# Side-chain changes at the interface of a minibinder with SpoIIID

The target was SpoIIID, a transcriptional regulator of sporulation in Bacillota; the sequence used may represent a single domain.

Target sequence: MRDYIEERAVEIADYIIENSATVRQTAKQFRISKSTVHKDVTERLLQINPSLAQEARKVLDMNKSERHIRGGMATREKYLHQHLRQM

Starting minibinder, 90 residues: SVDLEEAAQMLEYLADEVSGDEEVLFLIEDLSDLVDMAEERDPRDLLRQLRRLRRRFERYVRRNGEREPIIIAMVIMPNLREYLEAKANQ

Backbone model:
């Protein structure tokens, strides 16, 4: 028996794959938390359709690679320096 | 002053780094959700959610100590709180 939450996991994966969507974009599209997107794609979808879960994971990993190519190190240093600032 | 889009991008980057550690991942993502909603949702409700989330971060630190992604997220929280407090007074 498939419940609403399992149907959503399939829809989420289809959206990610079709649109090359990030977790952030997907959460906004479905009006759910990013934690829920992670759980749907990793925990729930693996039980329902492991092949679809793997496809969605590949898209999410590709999006990570694109973010890591640019600029994150300088911003990280900014926030770490703010940790030391209390003046 | 708070740069909400910069904070959102940093949190997204941190979530990528910690994706194999679900406890840390969900802390980061829950904060990222609040940052993403800050301009569009009721600031008093978001302040309530932020207080609850800060307690979750504090519990994590007591059990596990500080880790770099947690440190960065906890720097973002007061900035978000200031933004929401200012918005709630408008």

The site was largely helical and rich in basic residues. Binder helix 2 lay against the target's S33 to K39, helix 1 ran past K64, R67 and T75, and helix 4 met the stretch from R76 to H83. All structures and outcomes described here were computed predictions, not laboratory measurements. Each variant was made from, and compared with, the best design up to that point, called the working design.

## 1. E29Y

Predicted affinity for the target after E29Y was greatly improved. In helix 2, the glutamate had rested against the target's K34 and H38 and hydrogen bonded to H38. Tyrosine lost that bond but still lay against both residues and also reached the target's V23, while the binder's E22 took over bonding to H38. The aromatic ring probably covered this partly nonpolar patch better than a carboxylate could. The variant became the working design.

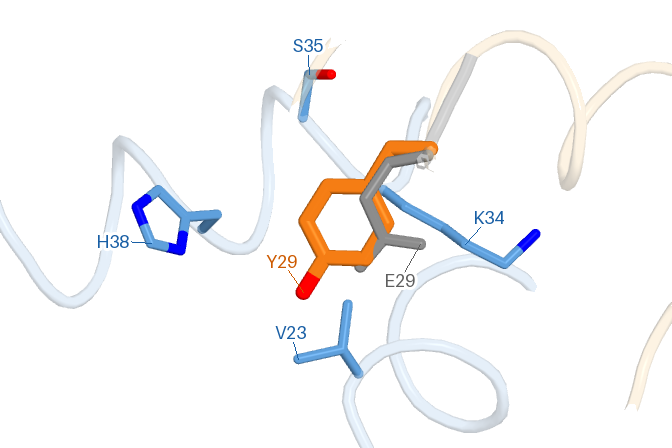
E29Y beside target V23, K34, S35 and H38, with the old side chain in gray, the new one in orange and target residues in blue. Each close-up shows one of several predicted models, with close polar atoms joined by dashes; only those that persist from model to model count as bonds in the text.

## 2. A7H+D33N+R41D+I71L

With A7H+D33N+R41D+I71L, modelled binding was sharply diminished. The binder's D33, in helix 2, had formed a salt bridge with the target's K34 and a hydrogen bond to its backbone; neutral asparagine only grazed that region. H7 gained a hydrogen bond to the target's Y79 as the binder's E6 lost its own, L71 still met the target's H83, and D41 made no lasting contact. The missing charge at position 33 was a plausible cause, although no swap was isolated. The set was discarded.

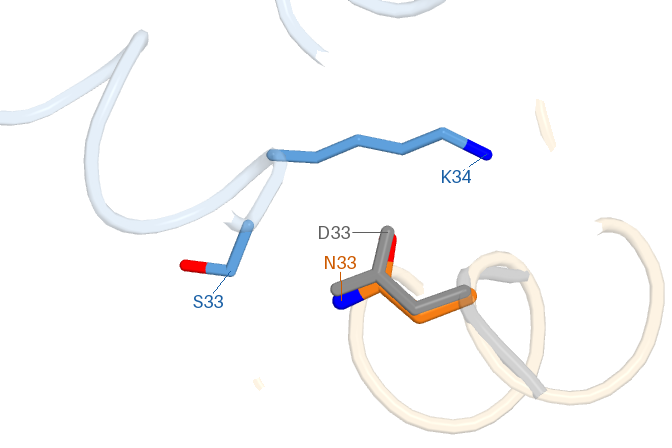
D33N beside target S33 and K34.

## 3. A7Q

For the A7Q variant, the predicted result was parity with the working design. Like alanine, the glutamine in helix 1 only brushed the target's Y79, so its greater length apparently added little. The binder's E6 lost its hydrogen bond to Y79, while its S32 gained a backbone hydrogen bond to the target's K34. Alanine was retained.

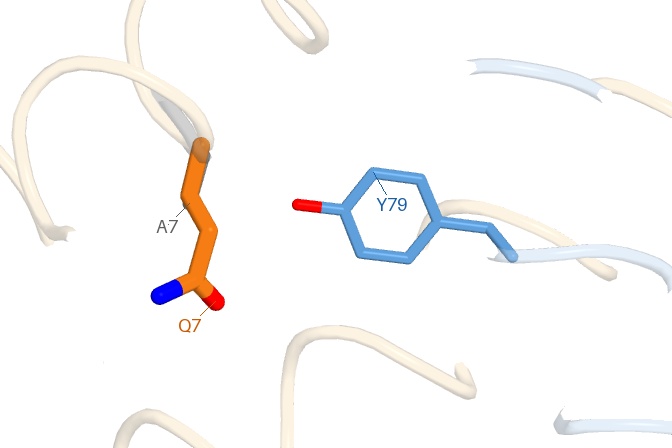
A7Q beside target Y79.

## 4. E22Y+D33Q+I71L+N79F

As a result of E22Y+D33Q+I71L+N79F, much of the predicted affinity was lost. The complex could not be modelled reliably, leaving the new contacts unknown. The swaps removed the binder carboxylates that had engaged the target's H38 and K34 and altered two helix 4 residues near its Y79, Q82 and H83. Their separate effects could not be resolved, and none was kept.

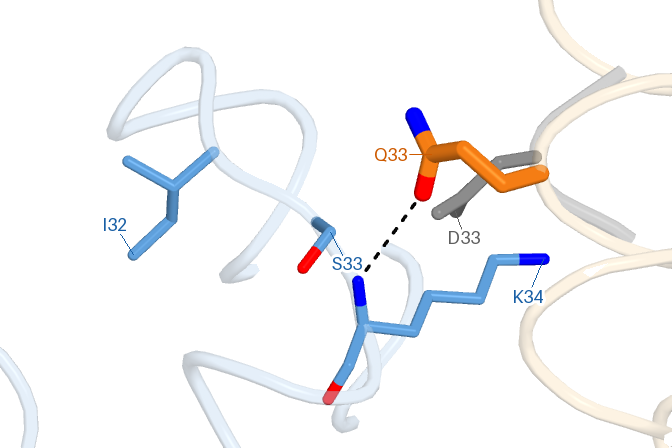
D33Q with target I32, S33 and K34.

## 5. D33Q

Computed affinity after D33Q alone was greatly reduced. Glutamine preserved the hydrogen bond to the backbone of the target's K34 but lost the salt bridge and the contact with the target's S33. The binder's E12 also left the target's R67 and paired with K34. A hydrogen bond alone therefore seemed insufficient here, and this swap might account for much of the previous variant's loss. Aspartate stayed.

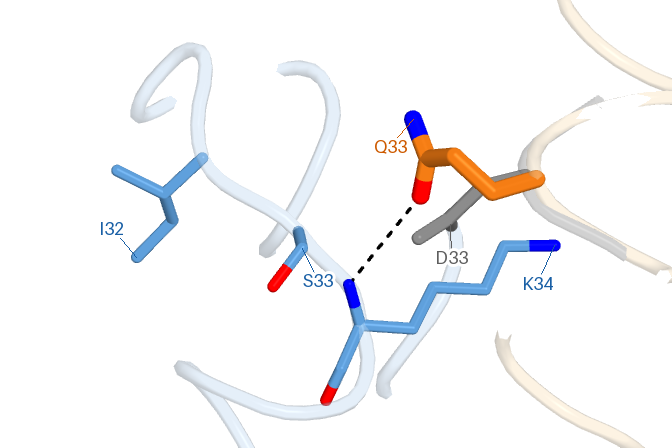
D33Q beside target I32, S33 and K34.

## 6. E66L

When E66L was examined, predicted binding was essentially unaffected. This loop glutamate had only skimmed the target's H83, and leucine found no stable partner. The position seemed too peripheral for the change from charged to hydrophobic to matter, and the swap was not adopted.

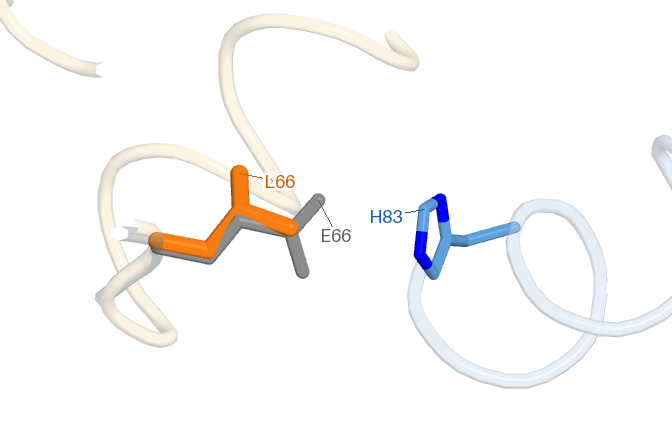
E66L near target H83.

## 7. E5T+M10F+E12I+F26R

The E5T+M10F+E12I+F26R variant showed a large loss in predicted binding relative to the working design. In helix 1, T5 and I12 gave up salt bridges to the target's R24 and R67, respectively, while F10 kept methionine's contacts and added the target's G72. In helix 2, F26 had covered the target's S35, H38 and K39, whereas arginine hardly reached S35. Lost charge pairing and lost aromatic packing could both have contributed. The working design stood.

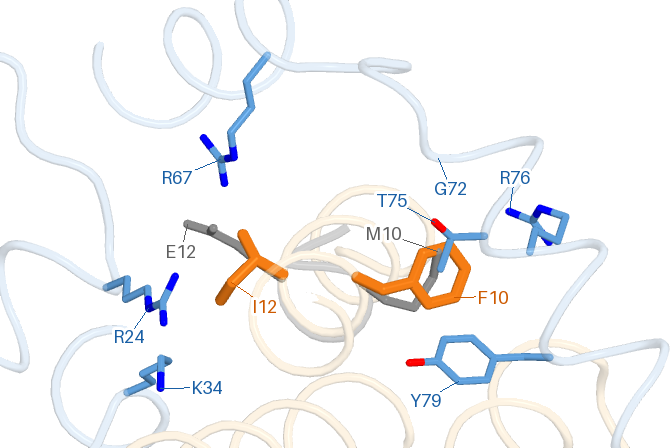
M10F and E12I among target R24, K34, R67, G72, T75, R76 and Y79.

## 8. E12K+D33P+E68P+I71V

Following E12K+D33P+E68P+I71V, expected affinity fell steeply, and no dependable binding arrangement emerged. The replaced acidic residues had paired with the target's R67, K34 and R76, and valine shortened the side chain facing its H83. Lysine might also have been repelled by the basic surface, and the prolines might have distorted helices 2 and 4, but these remained conjectures. The swaps were dropped.

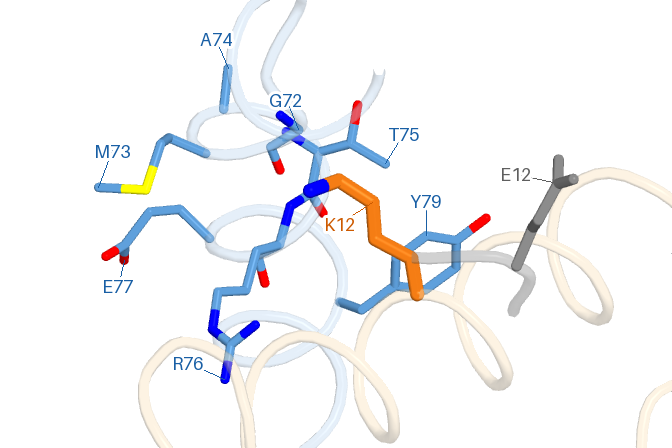
E12K, with the variant superimposed on the earlier design's pose, shown with target G72 to E77 and Y79.

## 9. A8Q+F26L+D36N+E68R

Predicted affinity after A8Q+F26L+D36N+E68R was much reduced, and the binder's placement was again uncertain. Its D36 had formed salt bridges with the target's R24 and K34, and its E68 with R76; one was now neutral and the other positive. The aromatic ring at position 26 was also removed, whereas A8 had made little contact. Weaker charge complementarity was a reasonable but untested explanation, and nothing was carried forward.

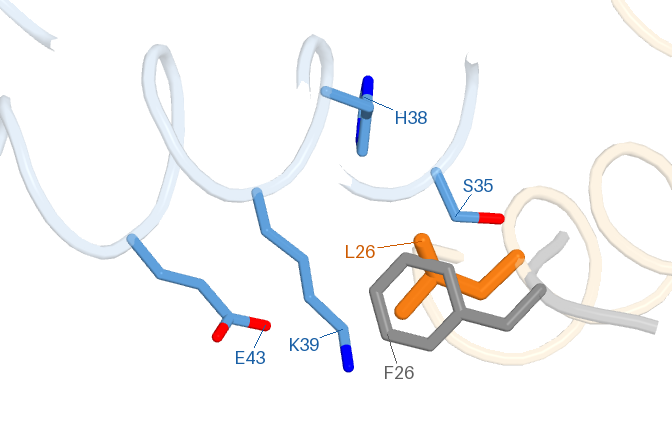
F26L with target S35, H38, K39 and E43.

## 10. M10L+E12Q+L25H+I71V

Modelled binding was strongly diminished by M10L+E12Q+L25H+I71V. The binder's L10, H25 and V71 met the same target residues as their predecessors, but Q12 lost the salt bridge to the target's R67 and most of its contact with R24 and R67. Elsewhere, the binder's E6 and I72 lost interactions with the target's Y79, and its S19 with K64. Neutralizing position 12 was the clearest local change, though not an isolated one. The variant was set aside.

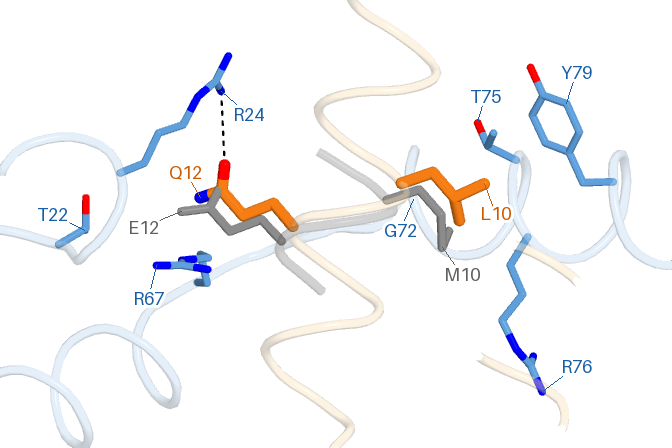
M10L and E12Q among target T22, R24, R67, G72, T75, R76 and Y79.

## 11. Y13R+S19E+V24L+E66I

For Y13R+S19E+V24L+E66I, the prediction was a gain in binding over the working design. In the loop after helix 1, E19 replaced serine's hydrogen bond to the target's K64 with salt bridges to R57 and K64, a good chemical match for this basic patch. The binder's Y13 had leaned on the target's H68; arginine instead bonded to the H68 backbone and lay against G72. L24 and I66 made no persistent target contact. Credit could not be assigned to one swap, and all four entered the working design.

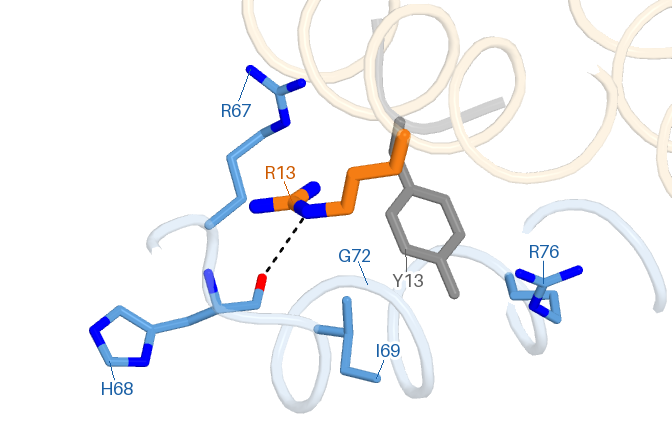
Y13R among target R67, H68, I69, G72 and R76.

## 12. R13Y

As a result of the reversion R13Y, predicted affinity was neither appreciably gained nor lost. Tyrosine traded arginine's backbone hydrogen bond and G72 contact for packing against the target's H68 and R76. The preceding gain thus appeared not to depend on arginine. S19E became the likeliest source, although it was never tested alone. R13 remained in the working design.

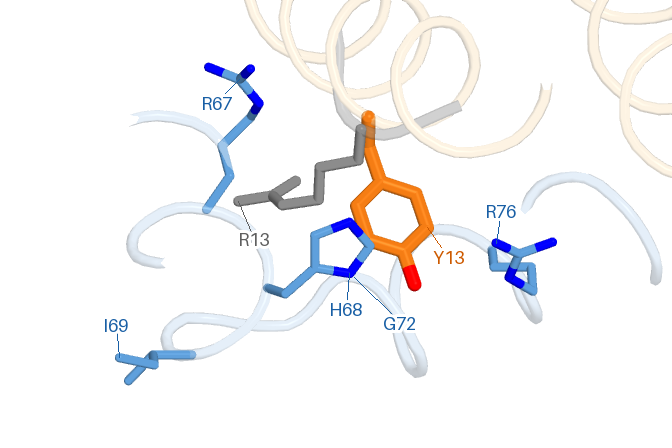
R13Y among target R67, H68, I69, G72 and R76.

## 13. I76M

Computed affinity after I76M was about unchanged. Both side chains rested on the target's Y79 from helix 4, suggesting that either hydrophobic shape would serve. Helix 1 gained hydrogen bonds to the target while neighbouring helix 4 residues lost some packing, with no evident net effect. Isoleucine was kept.

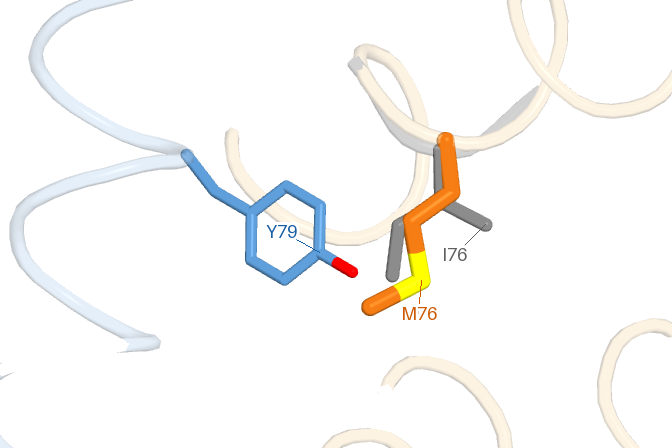
I76M beside target Y79.

## 14. F26L

When F26L was examined alone, predicted binding was greatly diminished. Leucine still touched the target's S35 and K39 but no longer reached H38, and the binder's E19 lost its salt bridges to the target's R57 and K64. The broad phenylalanine ring may have seated helix 2 in a way that supported more distant contacts, consistent with the poor showing of earlier variants carrying leucine or arginine here. Phenylalanine was retained.

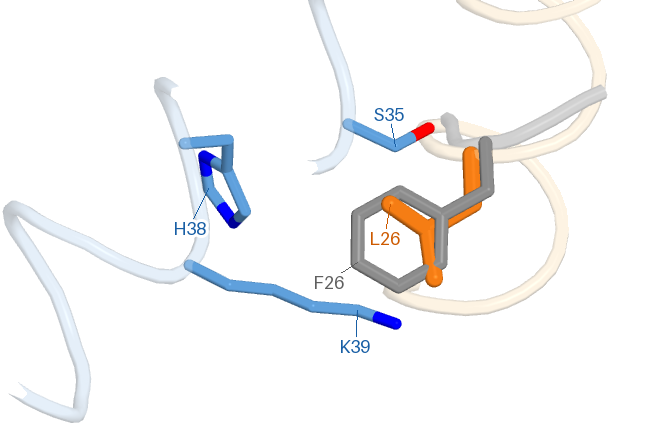
F26L beside target S35, H38 and K39.

## 15. P78N

The P78N variant gave a gain in predicted binding over the working design. The proline in helix 4 had made no sustained target contact, whereas asparagine hydrogen bonded to the target's Q86. The binder's E6 and A7 backbone also formed hydrogen bonds to the target's Y79, and R13 to the backbone of its R67, although E68 and I71 lost some packing. The benefit may have come from the new amide contact, from relieving the helix of a proline, or from both. The swap joined the working design.

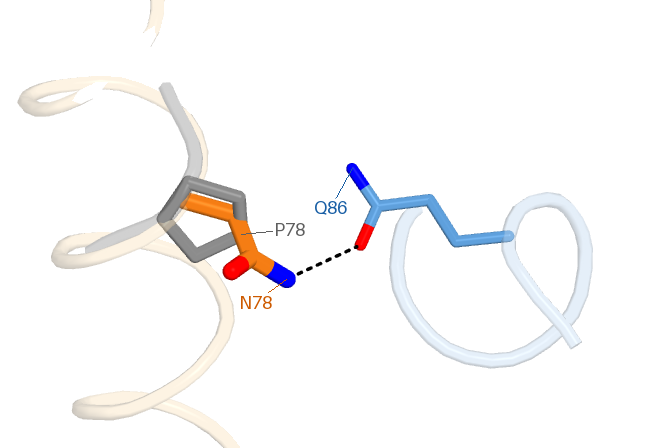
P78N beside target Q86.

## 16. E12R

With E12R, a large part of the predicted affinity was lost. Glutamate had lain against the target's R24 and R67, forming a salt bridge with the latter. Arginine lost these interactions and brought a positive charge close to R24, while the binder's adjacent R13 lost contact with the target's G71. Together with the unfavorable variants containing isoleucine, lysine or glutamine here, this suggested a preference for negative charge. Glutamate stayed.

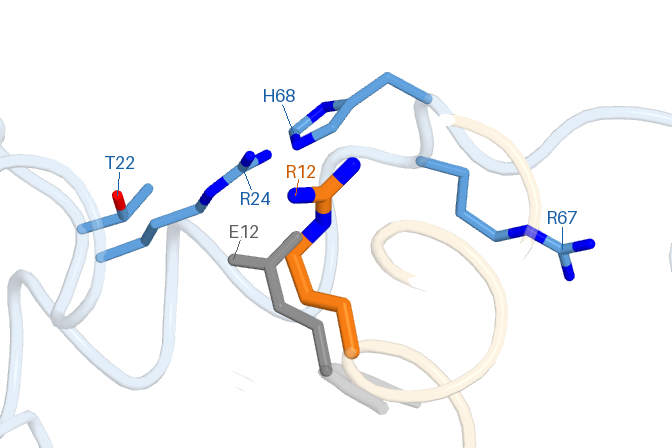
E12R among target T22, R24, R67 and H68.

## 17. D33M

Predicted affinity after D33M was greatly reduced. Methionine made only glancing contact with the target's K34, losing the salt bridge, the backbone hydrogen bond and the contact with S33. The binder's S32 and E22 also lost hydrogen bonds to the target's K34 and H38, respectively. Every replacement tried at position 33 lacked aspartate's compact carboxylate, which probably helped anchor helix 2. The swap was not kept.

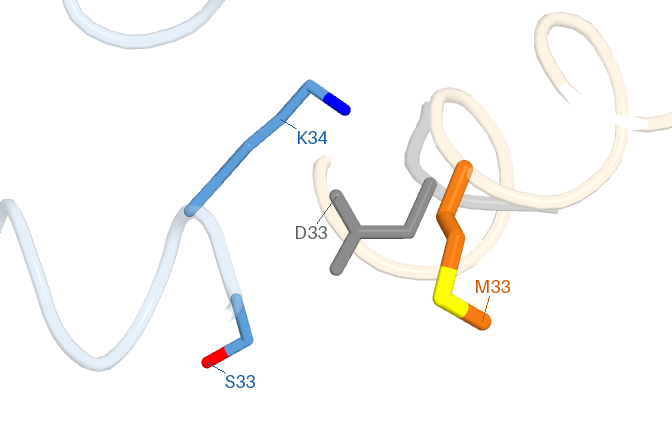
D33M beside target S33 and K34.

## The final design and the preferences of the site

The best design overall was the variant from section 15, carrying Y13R+S19E+V24L+E29Y+E66I+P78N relative to the start. Its interface was modelled with confidence, and its predicted binding was far better than that of the starting design.

Final sequence: SVDLEEAAQMLERLADEVEGDEELLFLIYDLSDLVDMAEERDPRDLLRQLRRLRRRFERYVRRNGIREPIIIAMVIMNNLREYLEAKANQ

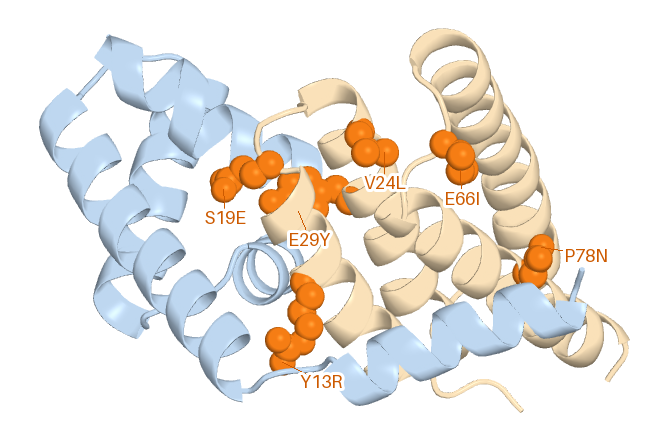
The whole final complex, with the target in pale blue, the binder in pale orange and side chains that differ from the start as orange spheres.

The predictions favored acidic binder residues facing the target's lysines and arginines. The evidence was strongest for D33 at the target's K34 and for E12 beside its R24 and R67. The binder's E19, D36 and E68 fitted the same pattern but were changed only in combination with other swaps.

On helix 2, the predictions favored aromatic rings: Y29 over the target's V23, K34 and H38, and F26 over its S35, H38 and K39. Hydrophobic binder residues M10, I72, V75 and I76 surrounded the target's Y79, though their importance was less directly tested, and asparagine was preferred to proline at binder position 78, opposite the target's Q86. Binder positions 7, 13, 66 and 76 tolerated the individual swaps tried. The changes to avoid, according to the predictions, were removing the negative charge at binder position 33, reversing or probably even neutralizing it at position 12, and giving up the aromatic ring at position 26.